The target is the beta-like region of a DNA polymerase from Methanospirillum: MNRDQEGFSSDEKVIFNVIYSYASQIQEKYGEKIKRVILFGSWARGEGNSGSDVDLLVITSKLPIKSKIDIIGTACSFFTKTNVYLSIKVFSEDEFEQERDFSFIKTVIMEGKQIA

The starting binder is a nanobody, numbered sequentially along its chain: QVQLQESGGGTVQPGGSLKLSCSAAPEDTPTIVVMGWFRQAPGQEREFVAGIILVVGTTYYADSVKGRFTISRDNAMNAVYLQMNSVKAEDTAVYYCAARDQAYSRIRSQPYYYWGQGTQVTVSS

Predicted starting complex, target first:
């Protein structure tokens, strides 16, 4: 593992590589049904550290519950391989709009960074 | 700019084997999410062959090569390999290494932002 001697951004590079890798994997499987992937929480605010979960909201077209479970479950293989915990929430487009005024979605709108 | 260096092309008999390699500079590796191989025969569109998500090792294959070709990565994740077994005449093509640093496209298609110069594989009977 050869990084800059300064070590700057190596943890950030790993975290974002994992985020983008997860997004690639679910987009390959579900295609156009994956509408947006949004980073929120401490990593979106620039406050993340090695103890912080990586919080992602995945916005999809209408999907059966089995597919939503699979999207969430895909994060487990990333934890096993990378020791980065992806905390996944899955909303359909309709659910996202219906809950726009609720505190959780308001927080995502205010601080979120669109990954995909 | 990510620069990709390919090697391993050449002539192989039907049913034979060949191993292609592609490397990126170590300073570029942390930004690369997916690496893969595409190929283009004369008069044909460039087509997906195999891809790998580097950090987790998940692999993807075109149906035409499943069971015959294997994509793998080195431990440092700055190189990928394409092991081509049981090759057929229709595998004759220029093989291109490709890499991507973004997450919102399908691995089998587009976009790939970085391409190698290509290496010729010729299956001759």
């Amino acid at each position: 593992m050869n990084r800059d001697q300064e070590g700057f951004s190596s943890d950030e590079k790993v975290i974002f590589n994992v985020i983008y890798s997860y997004a690639s994997q679910i987009q390959e499987k579900y295609g156009e049904k994956i509408k947006r992937v949004i980073l929120f929480g401490s990593w979106a605010r620039g406050e993340g550290n090695s103890g912080s979960d990586v919080d992602l909201l995945v916005i999809t077209s209408k999907l059966p519950i089995k597919s939503k479970i699979d999207i969430i479950g895909t994060a487990c293989s990333f934890f096993t391989k990378t020791n980065v915990y992806l905390s996944i929430k899955v909303f359909s487009e309709d659910e996202f709009e219906q809950e726009r005024d609720f505190s959780f979605i308001k927080t995502v709108i205010m601080e979120g960074k669109q990954i995909a | 700019q990510v620069q990709l260096q390919e090697s391993g092309g050449g002539t192989v008999q039907p049913g034979g084997s060949l191993k292609l390699s592609c490397s990126a500079a170590p300073e570029d590796t942390p930004t690369i999410v997916v690496m893969g191989w595409f190929r283009q025969a004369p008069g044909q569109e460039r087509e997906f062959v195999a891809g790998i998500i580097l950090v987790v090792g998940t692999t993807y294959y075109a149906d035409s090569v499943k069971g015959r070709f294997t994509i793998s990565r080195d431990n440092a994740m700055n190189a990928v390999y394409l092991q081509m077994n049981s090759v057929k005449a229709e595998d004759t093509a220029v093989y291109y290494c490709a890499a991507r640093d973004q997450a919102y496209s399908r691995i089998r298609s587009q976009p790939y932002y970085y391409w190698g110069q290509g290496t010729q594989v010729t299956v001759s009977s």

Every effect on binding here is a prediction drawn from computed structures, not a measurement.

We begin with Q102F/A103G, in the binder's CDR3 loop. Q102 has no steady partner, while A103 rests against the target's Y20 and A23. Predicted binding is improved, and this variant becomes the current lead. F102 now lies against target F8, K13, F16, N17 and Y20, whereas G103 only grazes M1 and Y20. The likely gain is a ring settling into an aromatic patch, though we cannot separate the two changes.

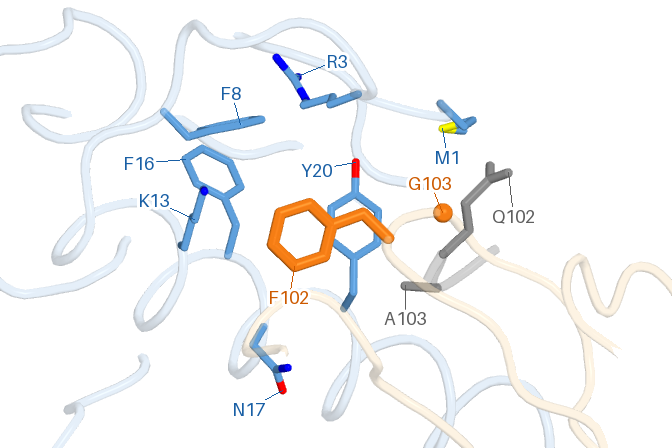
Q102F/A103G near target F8, F16 and Y20, with the old binder overlaid on the new pose, old side chains gray, new ones orange and target residues blue. Each close-up shows one of several predicted models, with close polar atoms joined by dashes; a bond that most other predictions lack is treated as absent in the text.

Now take V55R/T58N/Y104K. In CDR2, V55 touches target T82 and T58 hydrogen-bonds to target Q25; Y104, in CDR3, has no steady contact in the current lead. Predicted binding is sharply reduced. No reliable pose emerges, so we can only suspect that the added charges or a disturbed hydrogen bond are costly.

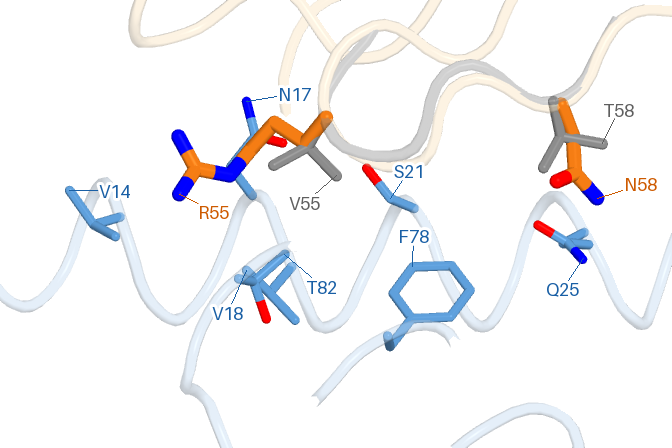
V55R/T58N overlaid on the earlier pose, near target V18, Q25 and T82.

In T31S/F102R/P111R, CDR1's T31 starts against target K13, F102 occupies the aromatic patch, and CDR3's P111 has no steady partner. This variant greatly reduces predicted binding. The binder shifts, leaving S31 just brushing target N17 and R102 just brushing Y20. R111 gains a salt bridge to target E28, apparently too little to repay the lost packing.

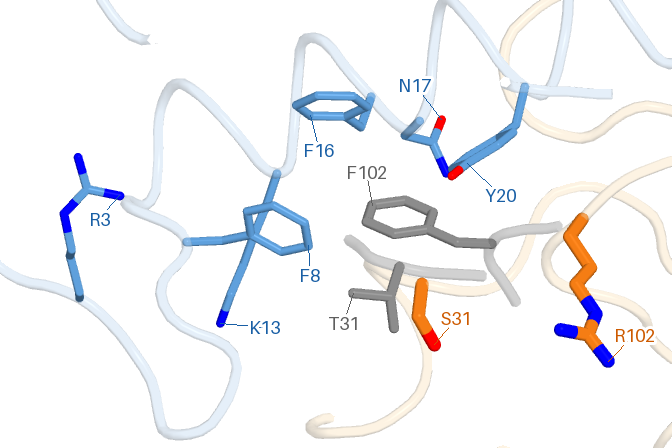
T31S/F102R beside target F8, K13, F16, N17 and Y20.

I53L/V55I/S105T spans CDR2 and CDR3. I53 sits against target S21, S24 and Q25, V55 meets T82, and S105 hardly reaches S24 and Q27. Predicted binding is improved, and all three changes join the current lead.

In the shifted pose, L53 keeps the same partners and I55 adds target N17. T105 nestles against target Y20, A23, S24 and A116, with a backbone hydrogen bond to S24 and a hydrogen bond to Q27. Binder R106 also gains a salt bridge to target E32. Threonine keeps serine's hydroxyl and adds a methyl group, which plausibly suits this partly polar surface, but any of the changes may contribute.

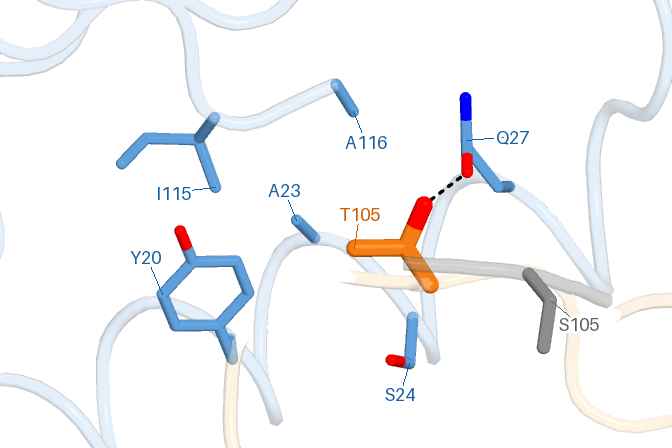
S105T among target Y20, A23, S24, Q27 and A116.

What about Y60A/T105L? CDR2's Y60 leans on target E28, and T105 makes the contacts we just described. Here predicted binding is heavily reduced, and the binder cannot be placed with confidence. Alanine removes a broad ring, and leucine trades a hydroxyl for bulk; either could be responsible.

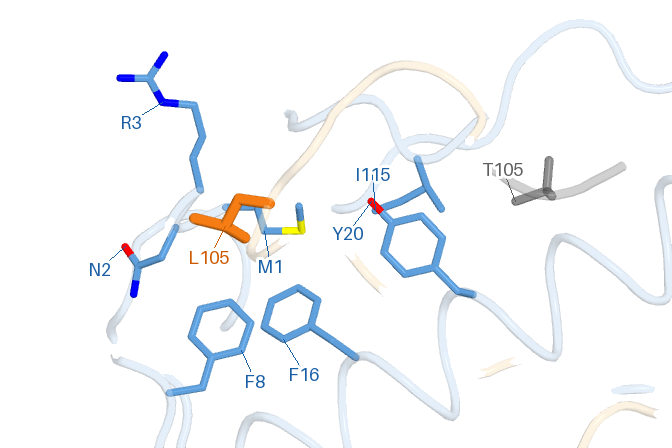
T105L overlaid on the earlier pose, with target F8, F16, Y20 and I115.

Y60H/R106Y replaces the tyrosine beside target E28 and the arginine that touches target Q27 and pairs with E32. The result is much reduced predicted binding, with no dependable pose. Tyrosine cannot supply arginine's positive charge, which may matter, as may the smaller ring at position 60.

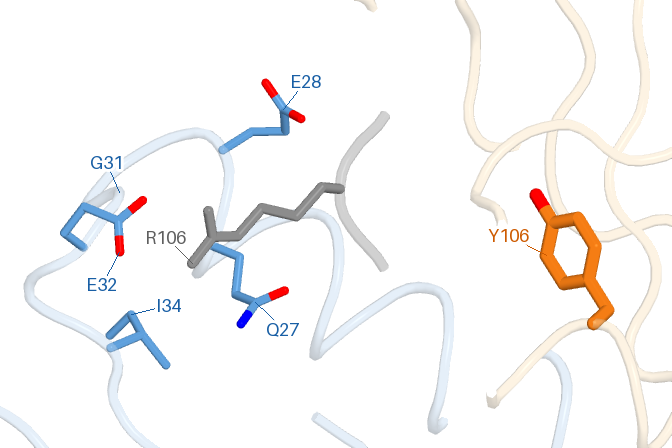
R106Y overlaid on the earlier pose, near target Q27, E28 and E32.

Consider P30L/Y60R/F102L. In CDR1, P30 touches target K13 and makes a backbone hydrogen bond to N17. Y60 meets target E28, while F102 covers the aromatic patch and reaches Q5. Predicted binding is severely reduced. The pose is uncertain, but giving up two aromatic contact residues together is a plausible cause.

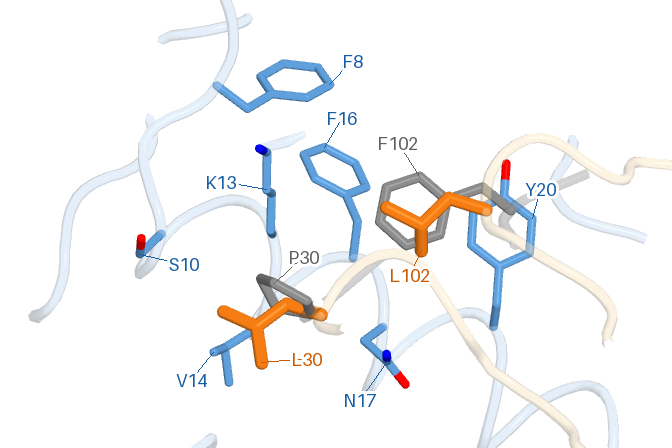
P30L/F102L with target F8, K13, V14, F16 and Y20.

With V33F/T58I/R108L we visit each CDR. V33 lies against target N17, Y20 and S21, T58 hydrogen-bonds to Q25, and R108 holds E28 through a salt bridge and a backbone hydrogen bond. Together the changes strongly reduce predicted binding. The binder moves: F33 keeps target N17 and Y20, I58 touches Q25 and F78 without the hydrogen bond, and L108 has no steady partner. Binder L53 and I55 lose contacts too. Lost polar bonds and crowding at position 33 could both contribute.

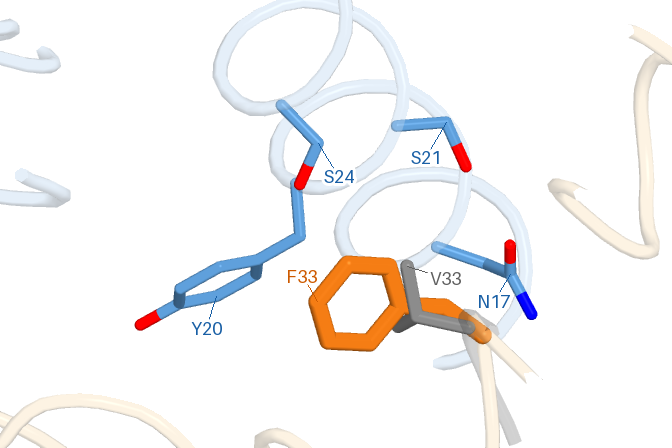
V33F facing target N17, Y20, S21 and S24.

F102R/T105L alters the ring in the aromatic patch and the threonine bonded to target S24 and Q27. Predicted binding is reduced by a wide margin, and no trustworthy pose appears. Both original residues touch target Y20, so the variant probably undermines neighboring parts of the CDR3 grip.

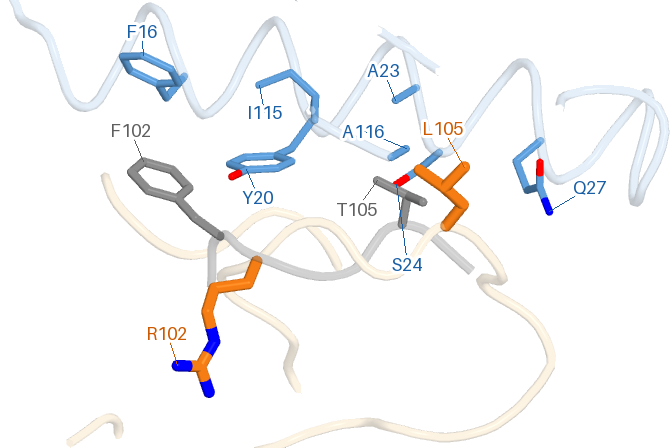
F102R/T105L with target F16, Y20, S24 and Q27.

Next is V33S/I55H. V33 contacts target N17, Y20 and S21, and I55 contacts N17 and T82. We find predicted binding greatly reduced. There is no secure pose to inspect, but more polar side chains may be poor substitutes for this hydrocarbon packing.

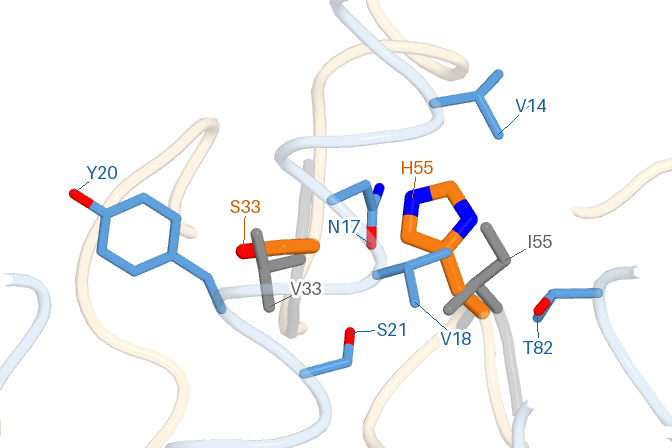
V33S/I55H overlaid on the earlier pose, near target N17, Y20, S21 and T82.

Turn to P30F/D101R. P30 has its contact with target K13 and its backbone bond to N17, while CDR3's D101 only skims Q5. Predicted binding is greatly improved, and both changes enter the current lead.

F30 preserves proline's contacts and adds target V14, and R101 forms a salt bridge with target E6. A larger nonpolar surface and a complementary charge are both reasonable explanations, though neither is tested alone. They seem to outweigh some losses, since binder L53 lets go of target S24 and binder I107 leaves E28.

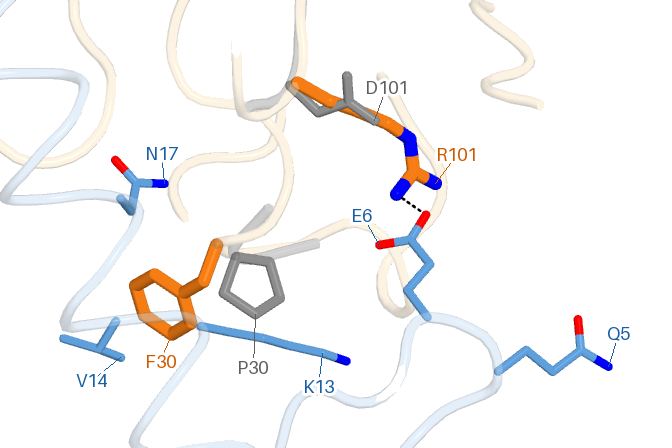
P30F/D101R beside target E6, K13, V14 and N17.

For L53H/I107V, we start with L53 against target S21 and Q25, and CDR3's I107 against S24. This pair sharply reduces predicted binding and leaves the pose unresolved. Histidine's polar ring may fit the target helix less well than leucine, and valine may be too short.

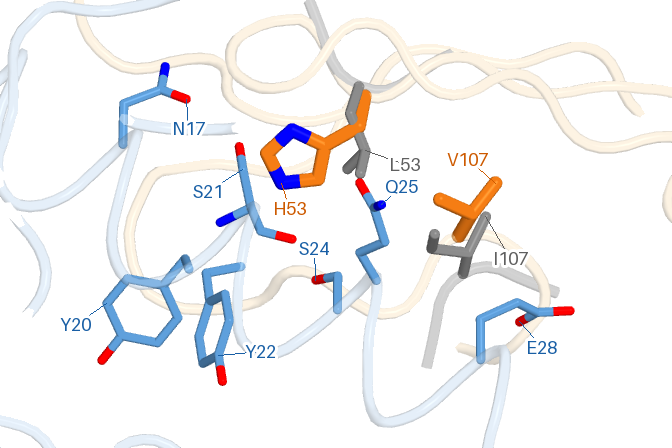
L53H/I107V overlaid on the earlier pose, near target S21, S24 and Q25.

I55L/R106T changes the isoleucine now touching target N17, V18 and T82, and the arginine paired with E32. Predicted binding is reduced. L55 keeps target N17 and T82 but not V18, and T106 makes no steady contact. Elsewhere, binder R100 gains a hydrogen bond to target S24, while binder F102 loses N17. The missing salt bridge and thinner packing probably account for the decline.

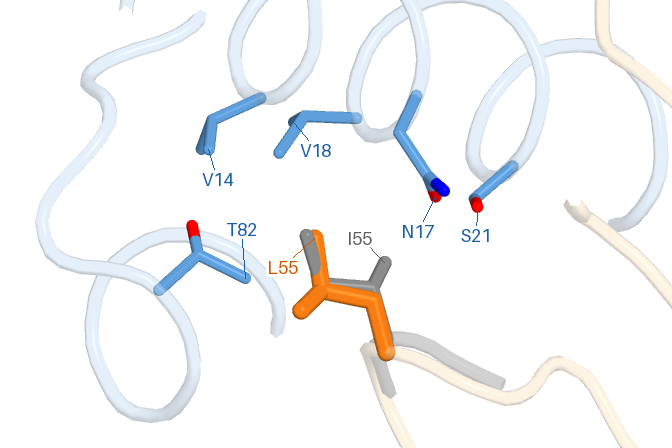
I55L among target N17, V18 and T82.

Then comes V33T/I55N/R101N. V33 and I55 flank target N17, and R101 pairs with target E6. Predicted binding is steeply reduced, with no convincing placement of the binder. Two nonpolar contacts become polar and a charge disappears, any of which could hurt.

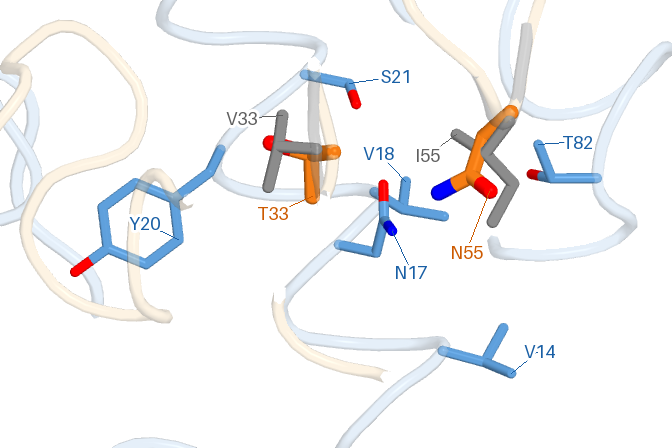
V33T/I55N overlaid on the earlier pose, near target N17, V18, Y20 and T82.

In I55W/Y60T/R106H, the original residues meet the target around V18 and T82, at E28, and at E32, respectively. The variant shows greatly reduced predicted binding. Its pose is unsettled, so crowding by tryptophan, loss of the tyrosine ring and a weakened charge pair all remain guesses.

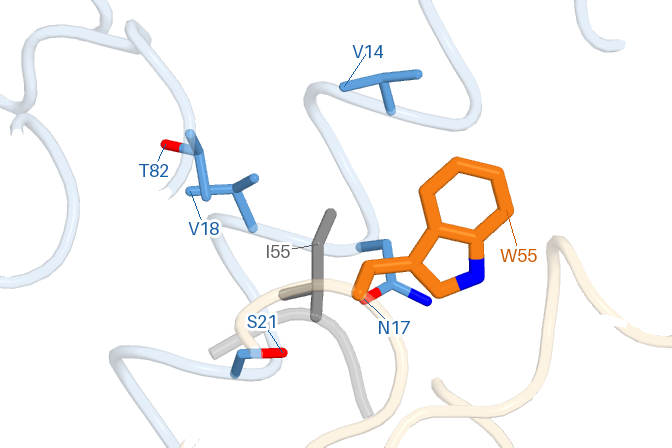
I55W with target V14, N17, V18 and T82.

T58A/T105N replaces two threonines, one hydrogen-bonded to target Q25, the other bonded to S24 and Q27 and resting on Y20 and A116. Predicted binding is strongly reduced. A58 scarcely reaches target Q25, and N105 only brushes S24 and Q27. Asparagine can form hydrogen bonds too, so threonine's compact, branched shape may count alongside its polarity.

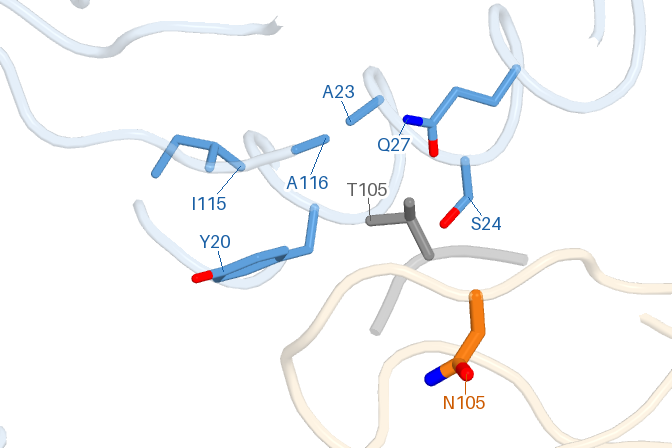
T105N near target Y20, S24, Q27 and A116.

Now consider V56I/Y60I/R101L. CDR2's V56 touches target F78 and K81, with a backbone hydrogen bond to K81; Y60 rests on E28, and R101 pairs with E6. These changes leave predicted binding much reduced. Both isoleucines keep their neighbors, but the K81 bond is gone and L101 has no steady partner. Binder L53 regains target S24, while binder V33 loses S21. The lost salt bridge is a likely contributor, though it is not isolated.

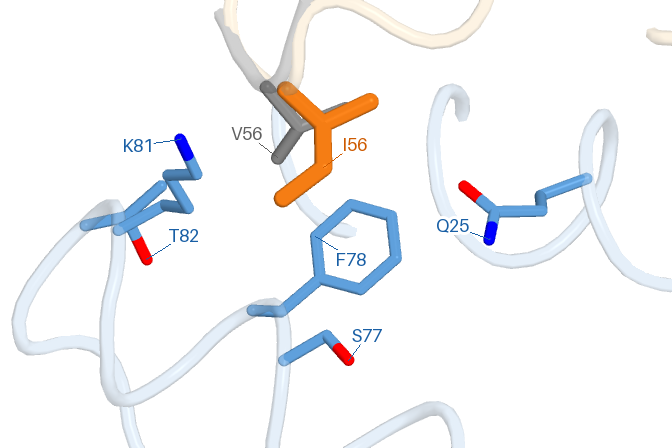
V56I beside target F78, K81 and T82.

The best design overall therefore carries P30F/I53L/V55I/D101R/Q102F/A103G/S105T. Its predicted binding is greatly improved over the start, and its interface is modeled with confidence.

Here is its sequence: QVQLQESGGGTVQPGGSLKLSCSAAPEDTFTIVVMGWFRQAPGQEREFVAGILLIVGTTYYADSVKGRFTISRDNAMNAVYLQMNSVKAEDTAVYYCAARRFGYTRIRSQPYYYWGQGTQVTVSS

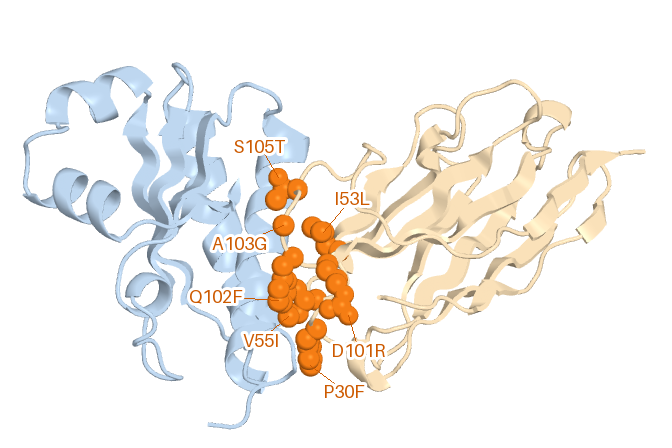
The whole final complex, with the target pale blue, the binder pale orange and side chains that differ from the start as orange spheres.

So what does this target want? The predictions favor aromatic rings at binder position 102, against target F8, F16 and Y20, and at position 30, against K13 and V14. They favor moderately sized aliphatic side chains at binder positions 33, 53, 55 and 56, covering the target helices around N17, S21, F78 and T82. Threonines at 58 and 105 combine close packing with hydrogen bonds to target Q25 and Q27. Arginines at 101, 106 and 108 answer target E6, E32 and E28, respectively, with binder Y60 also resting on E28.

Because the changes come in groups, these preferences are inferences. With that caution, the predictions favor keeping the rings, threonines and salt bridges, and avoiding polar, charged or very bulky replacements at the aliphatic positions.